# Mutating a nanobody against a STAS/SEC14 domain-containing protein

The target was a STAS/SEC14 domain-containing protein from Pseudobdellovibrionaceae.

Target sequence: MLSYREDHTQKFIEFKVSGKLTREEFEAFVEKIQPRLEKWNGIRMVEVIENLDGVEVMALMKDIQFGLKNWGLFNRLEKCAVVADQKWVRSIAEAVDPLFKPEIKVFQPTQIEEARDWVLH

Starting nanobody, numbered sequentially along the chain: QVQLQESGGGLVQPGGSLRLSCAASGSDDSINVAGWYRQAPGKQRELVAAISYYGLTYYADSVKGRFTISRDNAKNTVYLQMNSLKPEDTAVYYCTAELIYDVPDYWGQGTQVTVSS

Backbone model:
Amino acid sequence: MLSYREDHTQKFIEFKVSGKLTREEFEAFVEKIQPRLEKWNGIRMVEVIENLDGVEVMALMKDIQFGLKNWGLFNRLEKCAVVADQKWVRSIAEAVDPLFKPEIKVFQPTQIEEARDWVLH
Amino acid sequence: QVQLQESGGGLVQPGGSLRLSCAASGSDDSINVAGWYRQAPGKQRELVAAISYYGLTYYADSVKGRFTISRDNAKNTVYLQMNSLKPEDTAVYYCTAELIYDVPDYWGQGTQVTVSS
């Protein structure tokens, strides 16, 4: 299941993946976010990941970066917070391109308000 | 280890169509990013198309609108539908897997596509 929200004034995007993500759900997310990535600069993003296994966490992180790279949109993000269980920290780190331009920080589920605050400052 | 087997290449006239298939087998049942590269004689290998695990696609400018990449994760198979073929599409086409950042981890043996009158 995927949920999405945004704030146009703050150039803020938050999405949450809870449980297995279908191709159709991911396509719907891309349709929502891609116009923002094409028009906004300095985007502040929070990604909340729960109830996914490590293969799915890896696939999600890699698919997002694949899209950004191939559309030339890596530079539209300024800060990206990933809210996930600490057991996925290594999988997330392994999936992230070392040359990825935005600042990336991982937060625990209990720190979601810290994550939201961090991306906005 | 992942093994990649291409099929569907051949000789076709300009304007014709071919469909390439790539079946993946090996120790793991998941492939994140799969793709097709091609190499014409005397040219460098070039990425033609790629598809991510959840279905995002990339196409080289020279093939956009003519080629379509797709995948069936249940069958571990990737396809390249090539329409409106031109002589400049003549090349050996390679299936690839785990295309991360610009470097695939796995390559097939290649299948020849020849577009000629």
């Amino acid at each position: 299941m995927l949920s999405y929200r945004e704030d146009h004034t703050q150039k803020f995007i938050e999405f949450k993946v809870s449980g297995k993500l279908t191709r159709e759900e991911f396509e719907a997310f891309v349709e929502k976010i891609q116009p923002r990535l094409e028009k906004w600069n300095g985007i502040r993003m929070v990604e909340v990941i729960e109830n996914l296994d490590g293969v799915e966490v890896m696939a999600l992180m890699k698919d997002i970066q694949f899209g950004l790279k191939n559309w030339g949109l890596f530079n539209r993000l300024e800060k990206c917070a990933v809210v996930a269980d600490q057991k996925w920290v290594r999988s997330i780190a392994e999936a992230v391109d070392p040359l990825f331009k935005p600042e990336i920080k991982v937060f625990q589920p209990t720190q979601i308000e810290e994550a939201r605050d961090w991306v906005l400052h | 280890q992942v093994q990649l087997q291409e099929s569907g290449g051949g000789l076709v006239q300009p304007g014709g169509s071919l469909r390439l298939s790539c079946a993946a087998s090996g120790s793991d049942d998941s492939i994140n990013v799969a793709g097709w590269y091609r190499q014409a004689p005397g040219k460098q290998r070039e990425l033609v198309a790629a598809i991510s695990y959840y279905g995002l696609t990339y196409y080289a400018d020279s093939v956009k609108g003519r080629f379509t990449i797709s995948r069936d994760n249940a069958k571990n198979t990737v396809y390249l539908q090539m329409n409106s073929l031109k002589p400049e599409d003549t090349a050996v086409y390679y299936c690839t897997a785990e295309l991360i950042y610009d470097v695939p981890d796995y390559w097939g043996q290649g299948t020849q596509v020849t577009v000629s009158s």

Every structure and outcome here came from computation, not from measurement.

## Round 1: p.Tyr101Asp

The way I read it, p.Tyr101Asp was a loss for predicted binding against the starting design, our first reference. In the binder's CDR3 loop, Tyr101 had rested against target Asp97 and hydrogen-bonded to its backbone. Aspartate only grazed target Val55, while binder Arg71 came close to target Arg23. Both the missing ring and those neighbouring positive charges may have hurt.

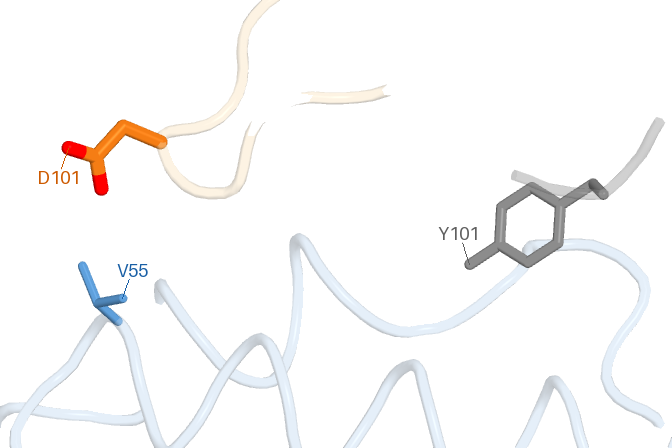
Here is p.Tyr101Asp near target Val55, with the old binder laid onto the new pose, the old side chain gray, the new orange and the target's residues blue. Dashes in these pictures mark polar contacts in a single prediction; the description keeps to bonds found in a majority of the models.

## Round 2: p.Ala50Val and p.Val103Asp

The variant with p.Ala50Val and p.Val103Asp behaved as an improved binder in the prediction and became the reference. In CDR2, valine kept alanine's contact with target Phe66, perhaps filling the space better. Binder position 103 had no steady partner before or after, but binder Tyr54 gained a hydrogen bond to the backbone of target Glu56. I could credit neither mutation alone.

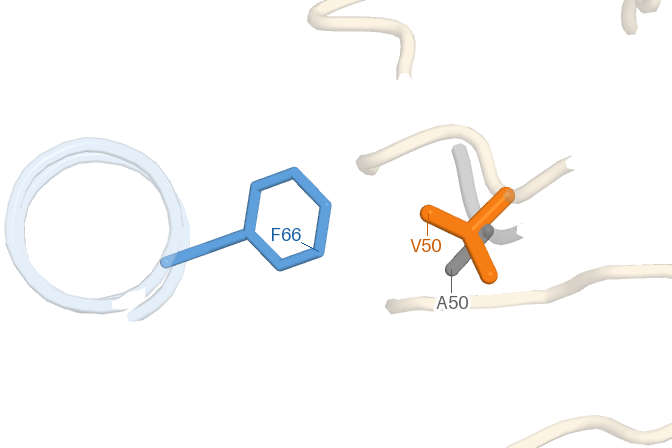
This is p.Ala50Val beside target Phe66.

## Round 3: p.Tyr54Ile and p.Leu56Val

With p.Tyr54Ile and p.Leu56Val, the computed strength of binding shrank sharply. In CDR2, Tyr54 had touched target Leu21, Phe26, Ala59, Leu60 and Asp63, while binder Leu56 lay against target Phe26, Val30 and Phe66. The variant could not be placed reliably. I suspected that the smaller, beta-branched side chains left this mostly hydrophobic surface poorly covered.

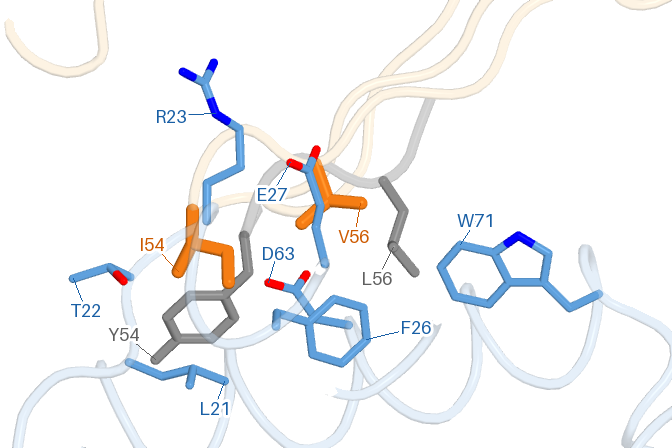
Here are p.Tyr54Ile and p.Leu56Val, with target residues including Leu21, Phe26 and Asp63.

## Round 4: p.Tyr53Asn

The p.Tyr53Asn variant's modelled binding fell far short of the reference. Binder Tyr53 had leaned on target Val55 and Ala59, with its backbone hydrogen-bonded to target Asp63. Asparagine gave no convincing complex. It could in principle have made the same backbone bond, so the ring's packing probably mattered.

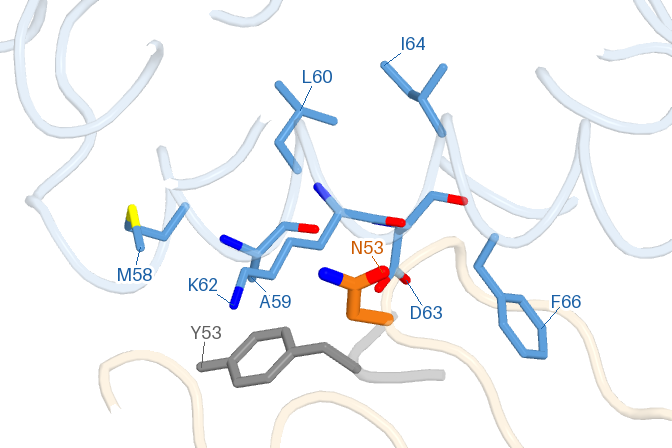
The p.Tyr53Asn variant is laid onto the earlier pose, near target Ala59, Lys62 and Asp63.

## Round 5: p.Glu98Tyr and p.Tyr101Arg

It was p.Glu98Tyr and p.Tyr101Arg that came next, and predicted binding worsened greatly. Binder position 98 only brushed target Lys62 either way. In this reference, binder Tyr101 hydrogen-bonded to the target backbone at Gly54 and Val55 and covered Val55 and Met58, whereas arginine found no steady partner.

Binder Tyr53 and Ile100 also lost packing there, and binder Tyr54 lost its bond to target Glu56. A new backbone hydrogen bond from binder Leu99 to target Lys62 and a salt bridge from binder Asp102 to target Lys69 apparently could not compensate.

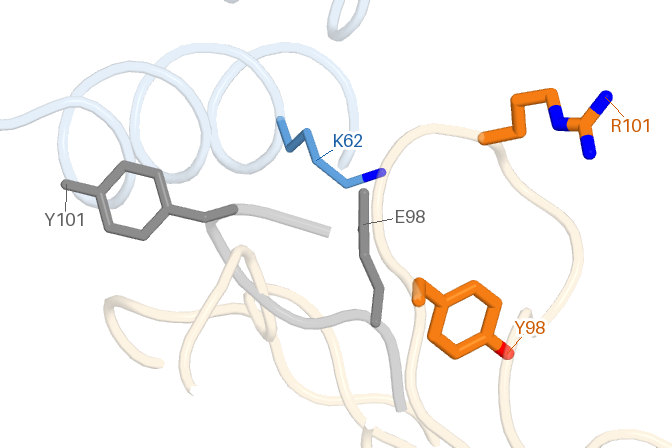
Here are p.Glu98Tyr and p.Tyr101Arg with target Lys62, the old binder laid onto the new pose.

## Round 6: p.Ser52Arg

A note on p.Ser52Arg: it severely weakened predicted affinity. This CDR2 serine had hydrogen-bonded to target Asp63 while tucked against target Phe66. You might have expected arginine to pair with the aspartate, but no dependable arrangement emerged. My inference was that it lacked room.

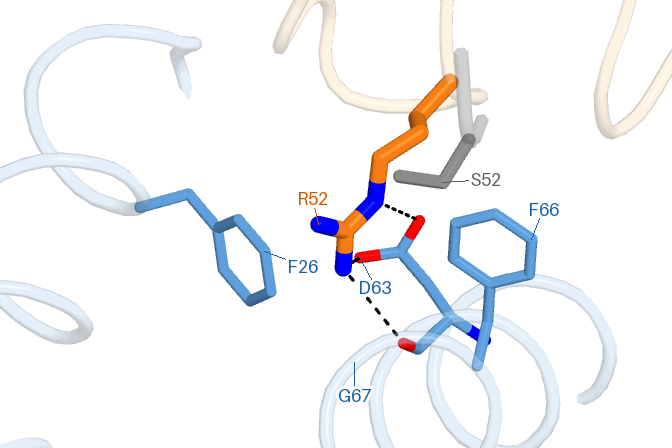
This is p.Ser52Arg among target Phe26, Asp63, Phe66 and Gly67.

## Round 7: p.Ser52Trp and p.Tyr101Glu

As I saw it, p.Ser52Trp with p.Tyr101Glu was a heavy loss for modelled binding. The nanobody's placement became uncertain. Tryptophan replaced the small hydrogen-bonding partner of target Asp63 with a bulky ring, and glutamate replaced the ring on target Val55 and Met58 with a charge. Either could have been responsible.

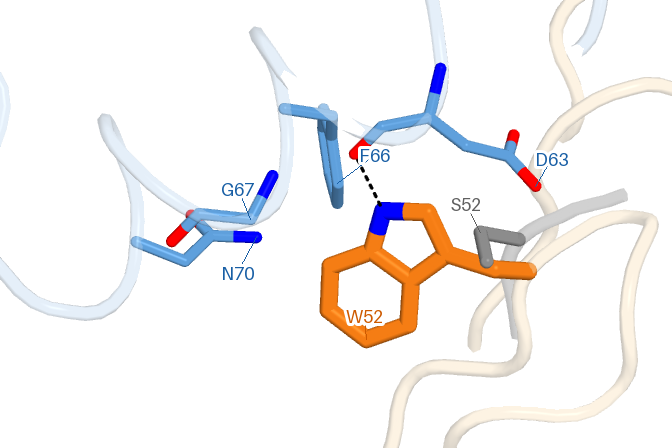
Here is p.Ser52Trp with target Asp63, Phe66, Gly67 and Asn70.

## Round 8: p.Tyr54Gly

Variant p.Tyr54Gly behaved as a badly compromised binder in the prediction. Glycine removed the side chain that had spanned target Leu21, Phe26 and Leu60, and no trustworthy complex remained. That suggested the tyrosine was an anchor, although extra loop flexibility may also have contributed.

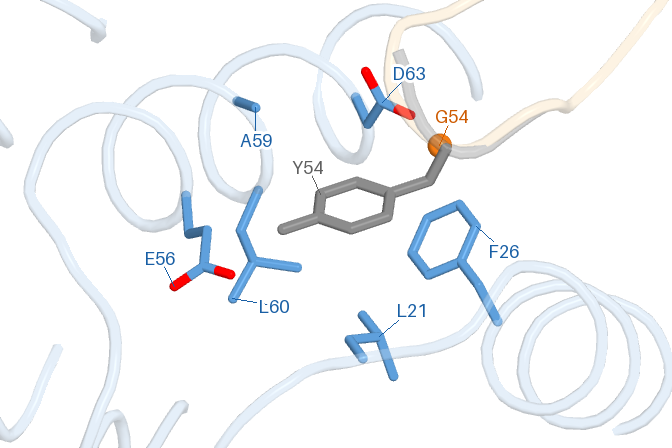
The p.Tyr54Gly variant is laid onto the earlier pose, near target Leu21, Phe26 and Leu60.

## Round 9: p.Tyr58Phe and p.Leu99Phe

For the variant with p.Tyr58Phe and p.Leu99Phe, the expected strength of binding grew, and both mutations joined the reference. Binder Tyr58 had by then no steady contact, but phenylalanine settled against target Phe66, Asn70 and Trp71. Shedding the hydroxyl plausibly suited this aromatic patch. Binder position 99 still only skimmed target Lys62, though the mutations were never tested separately.

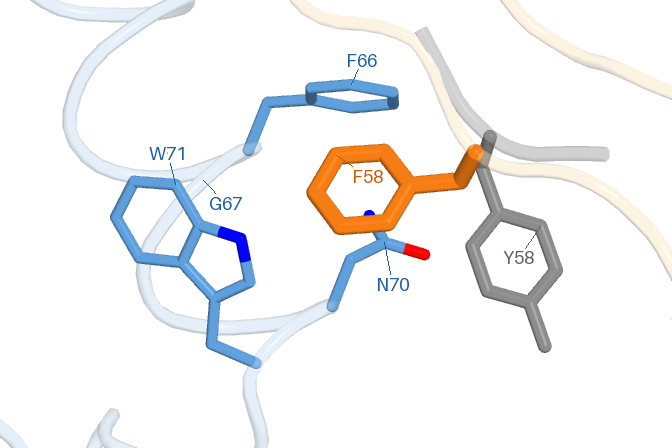
This is p.Tyr58Phe with target Phe66, Gly67, Asn70 and Trp71.

## Round 10: p.Asn32Phe

The p.Asn32Phe variant's predicted binding roughly paralleled that of the reference, which stayed unchanged. In CDR1, asparagine had touched target Lys62, and phenylalanine reached target Asp63 and Phe66 as well. However, the backbone of binder Ile100 lost its hydrogen bond to that lysine, perhaps cancelling the benefit.

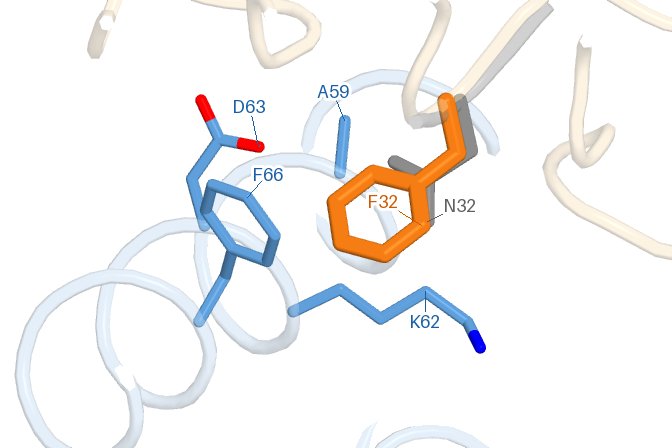
Here is p.Asn32Phe near target Ala59, Lys62, Asp63 and Phe66.

## Round 11: p.Asn32Tyr

It was then the turn of p.Asn32Tyr, and computed binding worsened. Tyrosine kept the contact with target Lys62 and added a hydrogen bond to its backbone. Yet binder Ile100 again lost its bond, this time without phenylalanine's wider packing, which might explain the difference between the rings.

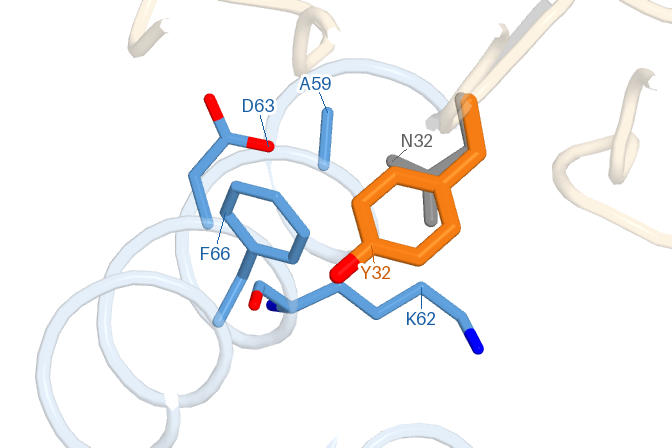
This is p.Asn32Tyr near target Ala59, Lys62, Asp63 and Phe66.

## Round 12: p.Ser52Asp and p.Tyr101Phe

A note on p.Ser52Asp with p.Tyr101Phe: the pair greatly weakened expected affinity. No reliable structure emerged to explain it. Aspartate would have put a negative charge beside target Asp63, and phenylalanine lacked the hydroxyl that probably bonded to the target backbone at Gly54 and Val55.

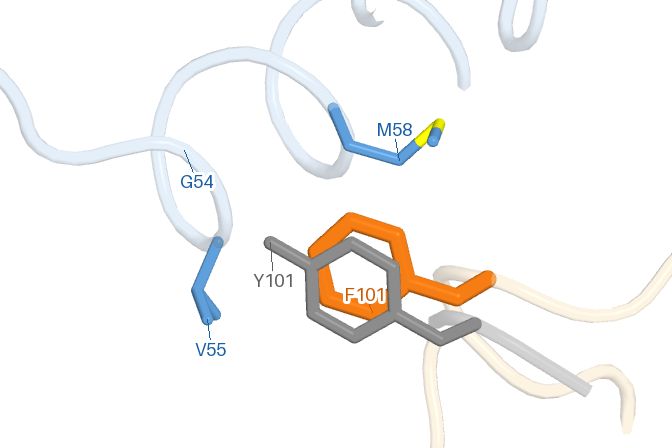
Here is p.Tyr101Phe with target Gly54, Val55 and Met58.

## Round 13: p.Leu56Phe and p.Tyr101Arg

To my eye, p.Leu56Phe with p.Tyr101Arg was a large loss for predicted binding. Phenylalanine kept leucine's partners and added target Gly67 and Trp71. Arginine, though, hardly met target Gly54, Val55 and Met58, and binder Tyr53 slipped off that valine. The echo of round 5 made me suspect arginine, without clearing phenylalanine.

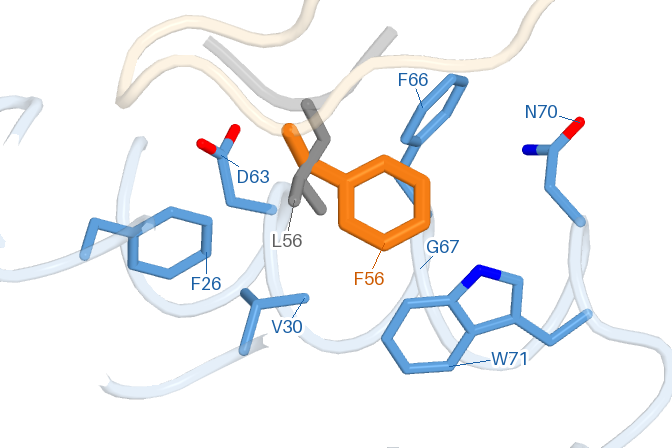
This is p.Leu56Phe with target residues including Phe26, Val30, Phe66 and Trp71.

## Round 14: p.Tyr54His

Variant p.Tyr54His was modelled as a much poorer binder. Histidine still touched target Phe26, Ala59 and Asp63, and even added a hydrogen bond to the aspartate. But it lost target Leu21, Leu60 and the bond to the Glu56 backbone. As with isoleucine and glycine, tyrosine's reach seemed to be missing.

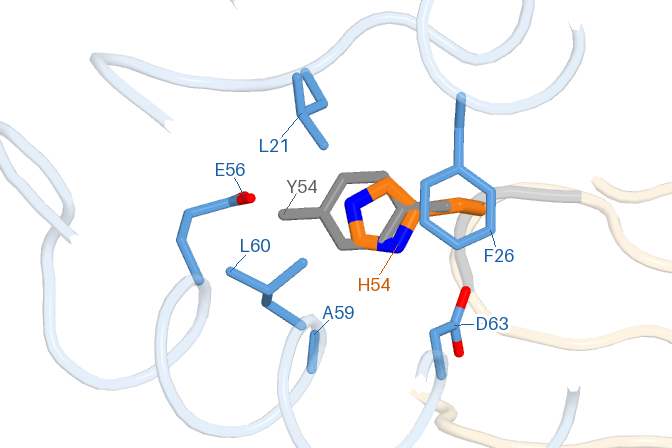
Here is p.Tyr54His among target Leu21, Phe26, Glu56, Ala59, Leu60 and Asp63.

## Round 15: p.Ser52Thr and p.Phe58Leu

With p.Ser52Thr and p.Phe58Leu, predicted binding strength dropped steeply. Threonine preserved serine's contacts with target Asp63 and Phe66. Leucine let go of target Phe66 and Trp71 and scarcely reached Asn70, while binder Val33 also lost target Phe66. Thinner packing seemed the likely cause, though threonine's extra methyl could have contributed.

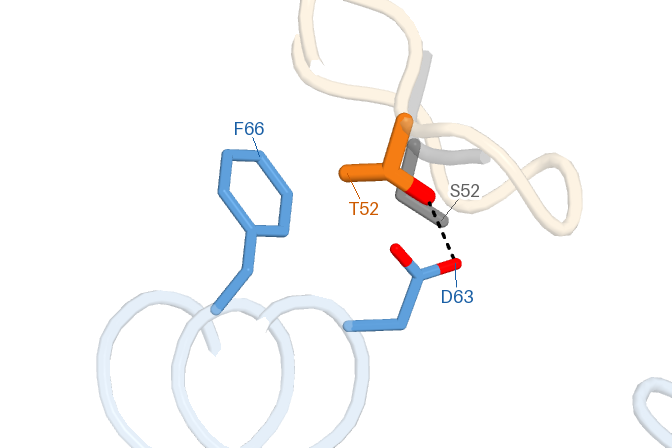
This is p.Ser52Thr beside target Asp63 and Phe66.

## Round 16: p.Pro104Arg

The p.Pro104Arg variant outperformed the reference in predicted binding, and the mutation was kept. Neither residue at this CDR3 position touched the target steadily, so the contacts did not explain the gain. Removing proline's backbone constraint may have let the loop settle differently.

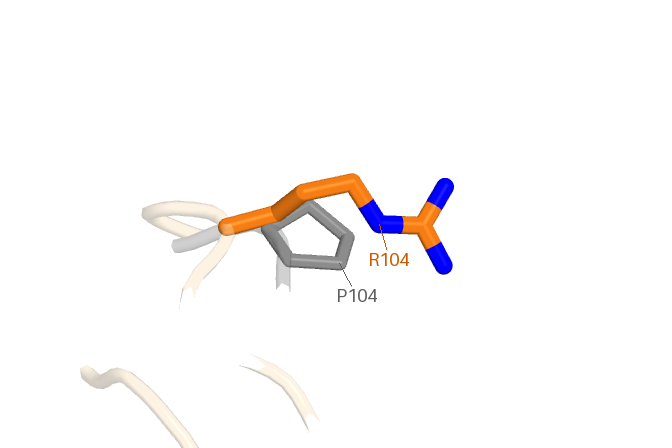
Here is p.Pro104Arg, with no target residue close enough to draw.

## p.Ala50Val, p.Tyr58Phe, p.Leu99Phe, p.Val103Asp and p.Pro104Arg together

These mutations made up the best design, predicted to bind far better than the start.

Final sequence: QVQLQESGGGLVQPGGSLRLSCAASGSDDSINVAGWYRQAPGKQRELVAVISYYGLTFYADSVKGRFTISRDNAKNTVYLQMNSLKPEDTAVYYCTAEFIYDDRDYWGQGTQVTVSS

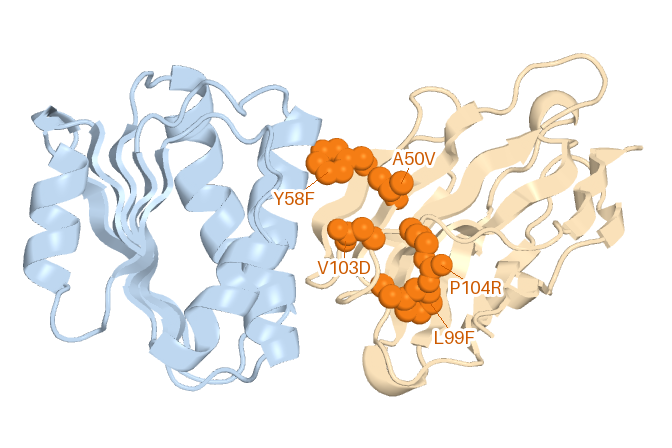
The whole final complex shows the target in pale blue, the binder in pale orange and the mutated side chains as orange spheres.

So what did this target want? The predictions favored a hydrophobic CDR2 built around a small hydrogen-bonding residue, Ser52, facing target Asp63. Binder Tyr53 covered target Val55 and Ala59, and binder Tyr54 reached target Leu21, Phe26 and Leu60. Binder Val33, Val50, Leu56 and aromatic Phe58 surrounded target Phe66.

In CDR3, they favored keeping Ile100 and Tyr101 against target Val55 and Met58, with the tyrosine bonded to the target backbone. In the final design, target Lys62 met binder Asn32, the backbone of binder Ile100 and, through a salt bridge, binder Asp103.

On the binder, the predictions argued against bulk or charge at position 52, smaller residues at 53 or 54, and tyrosine at 32. Charge at 101 also fared poorly, as did leucine at 58, though that was tested only in a pair. An added hydrogen bond was no guarantee of a gain when existing contacts were lost.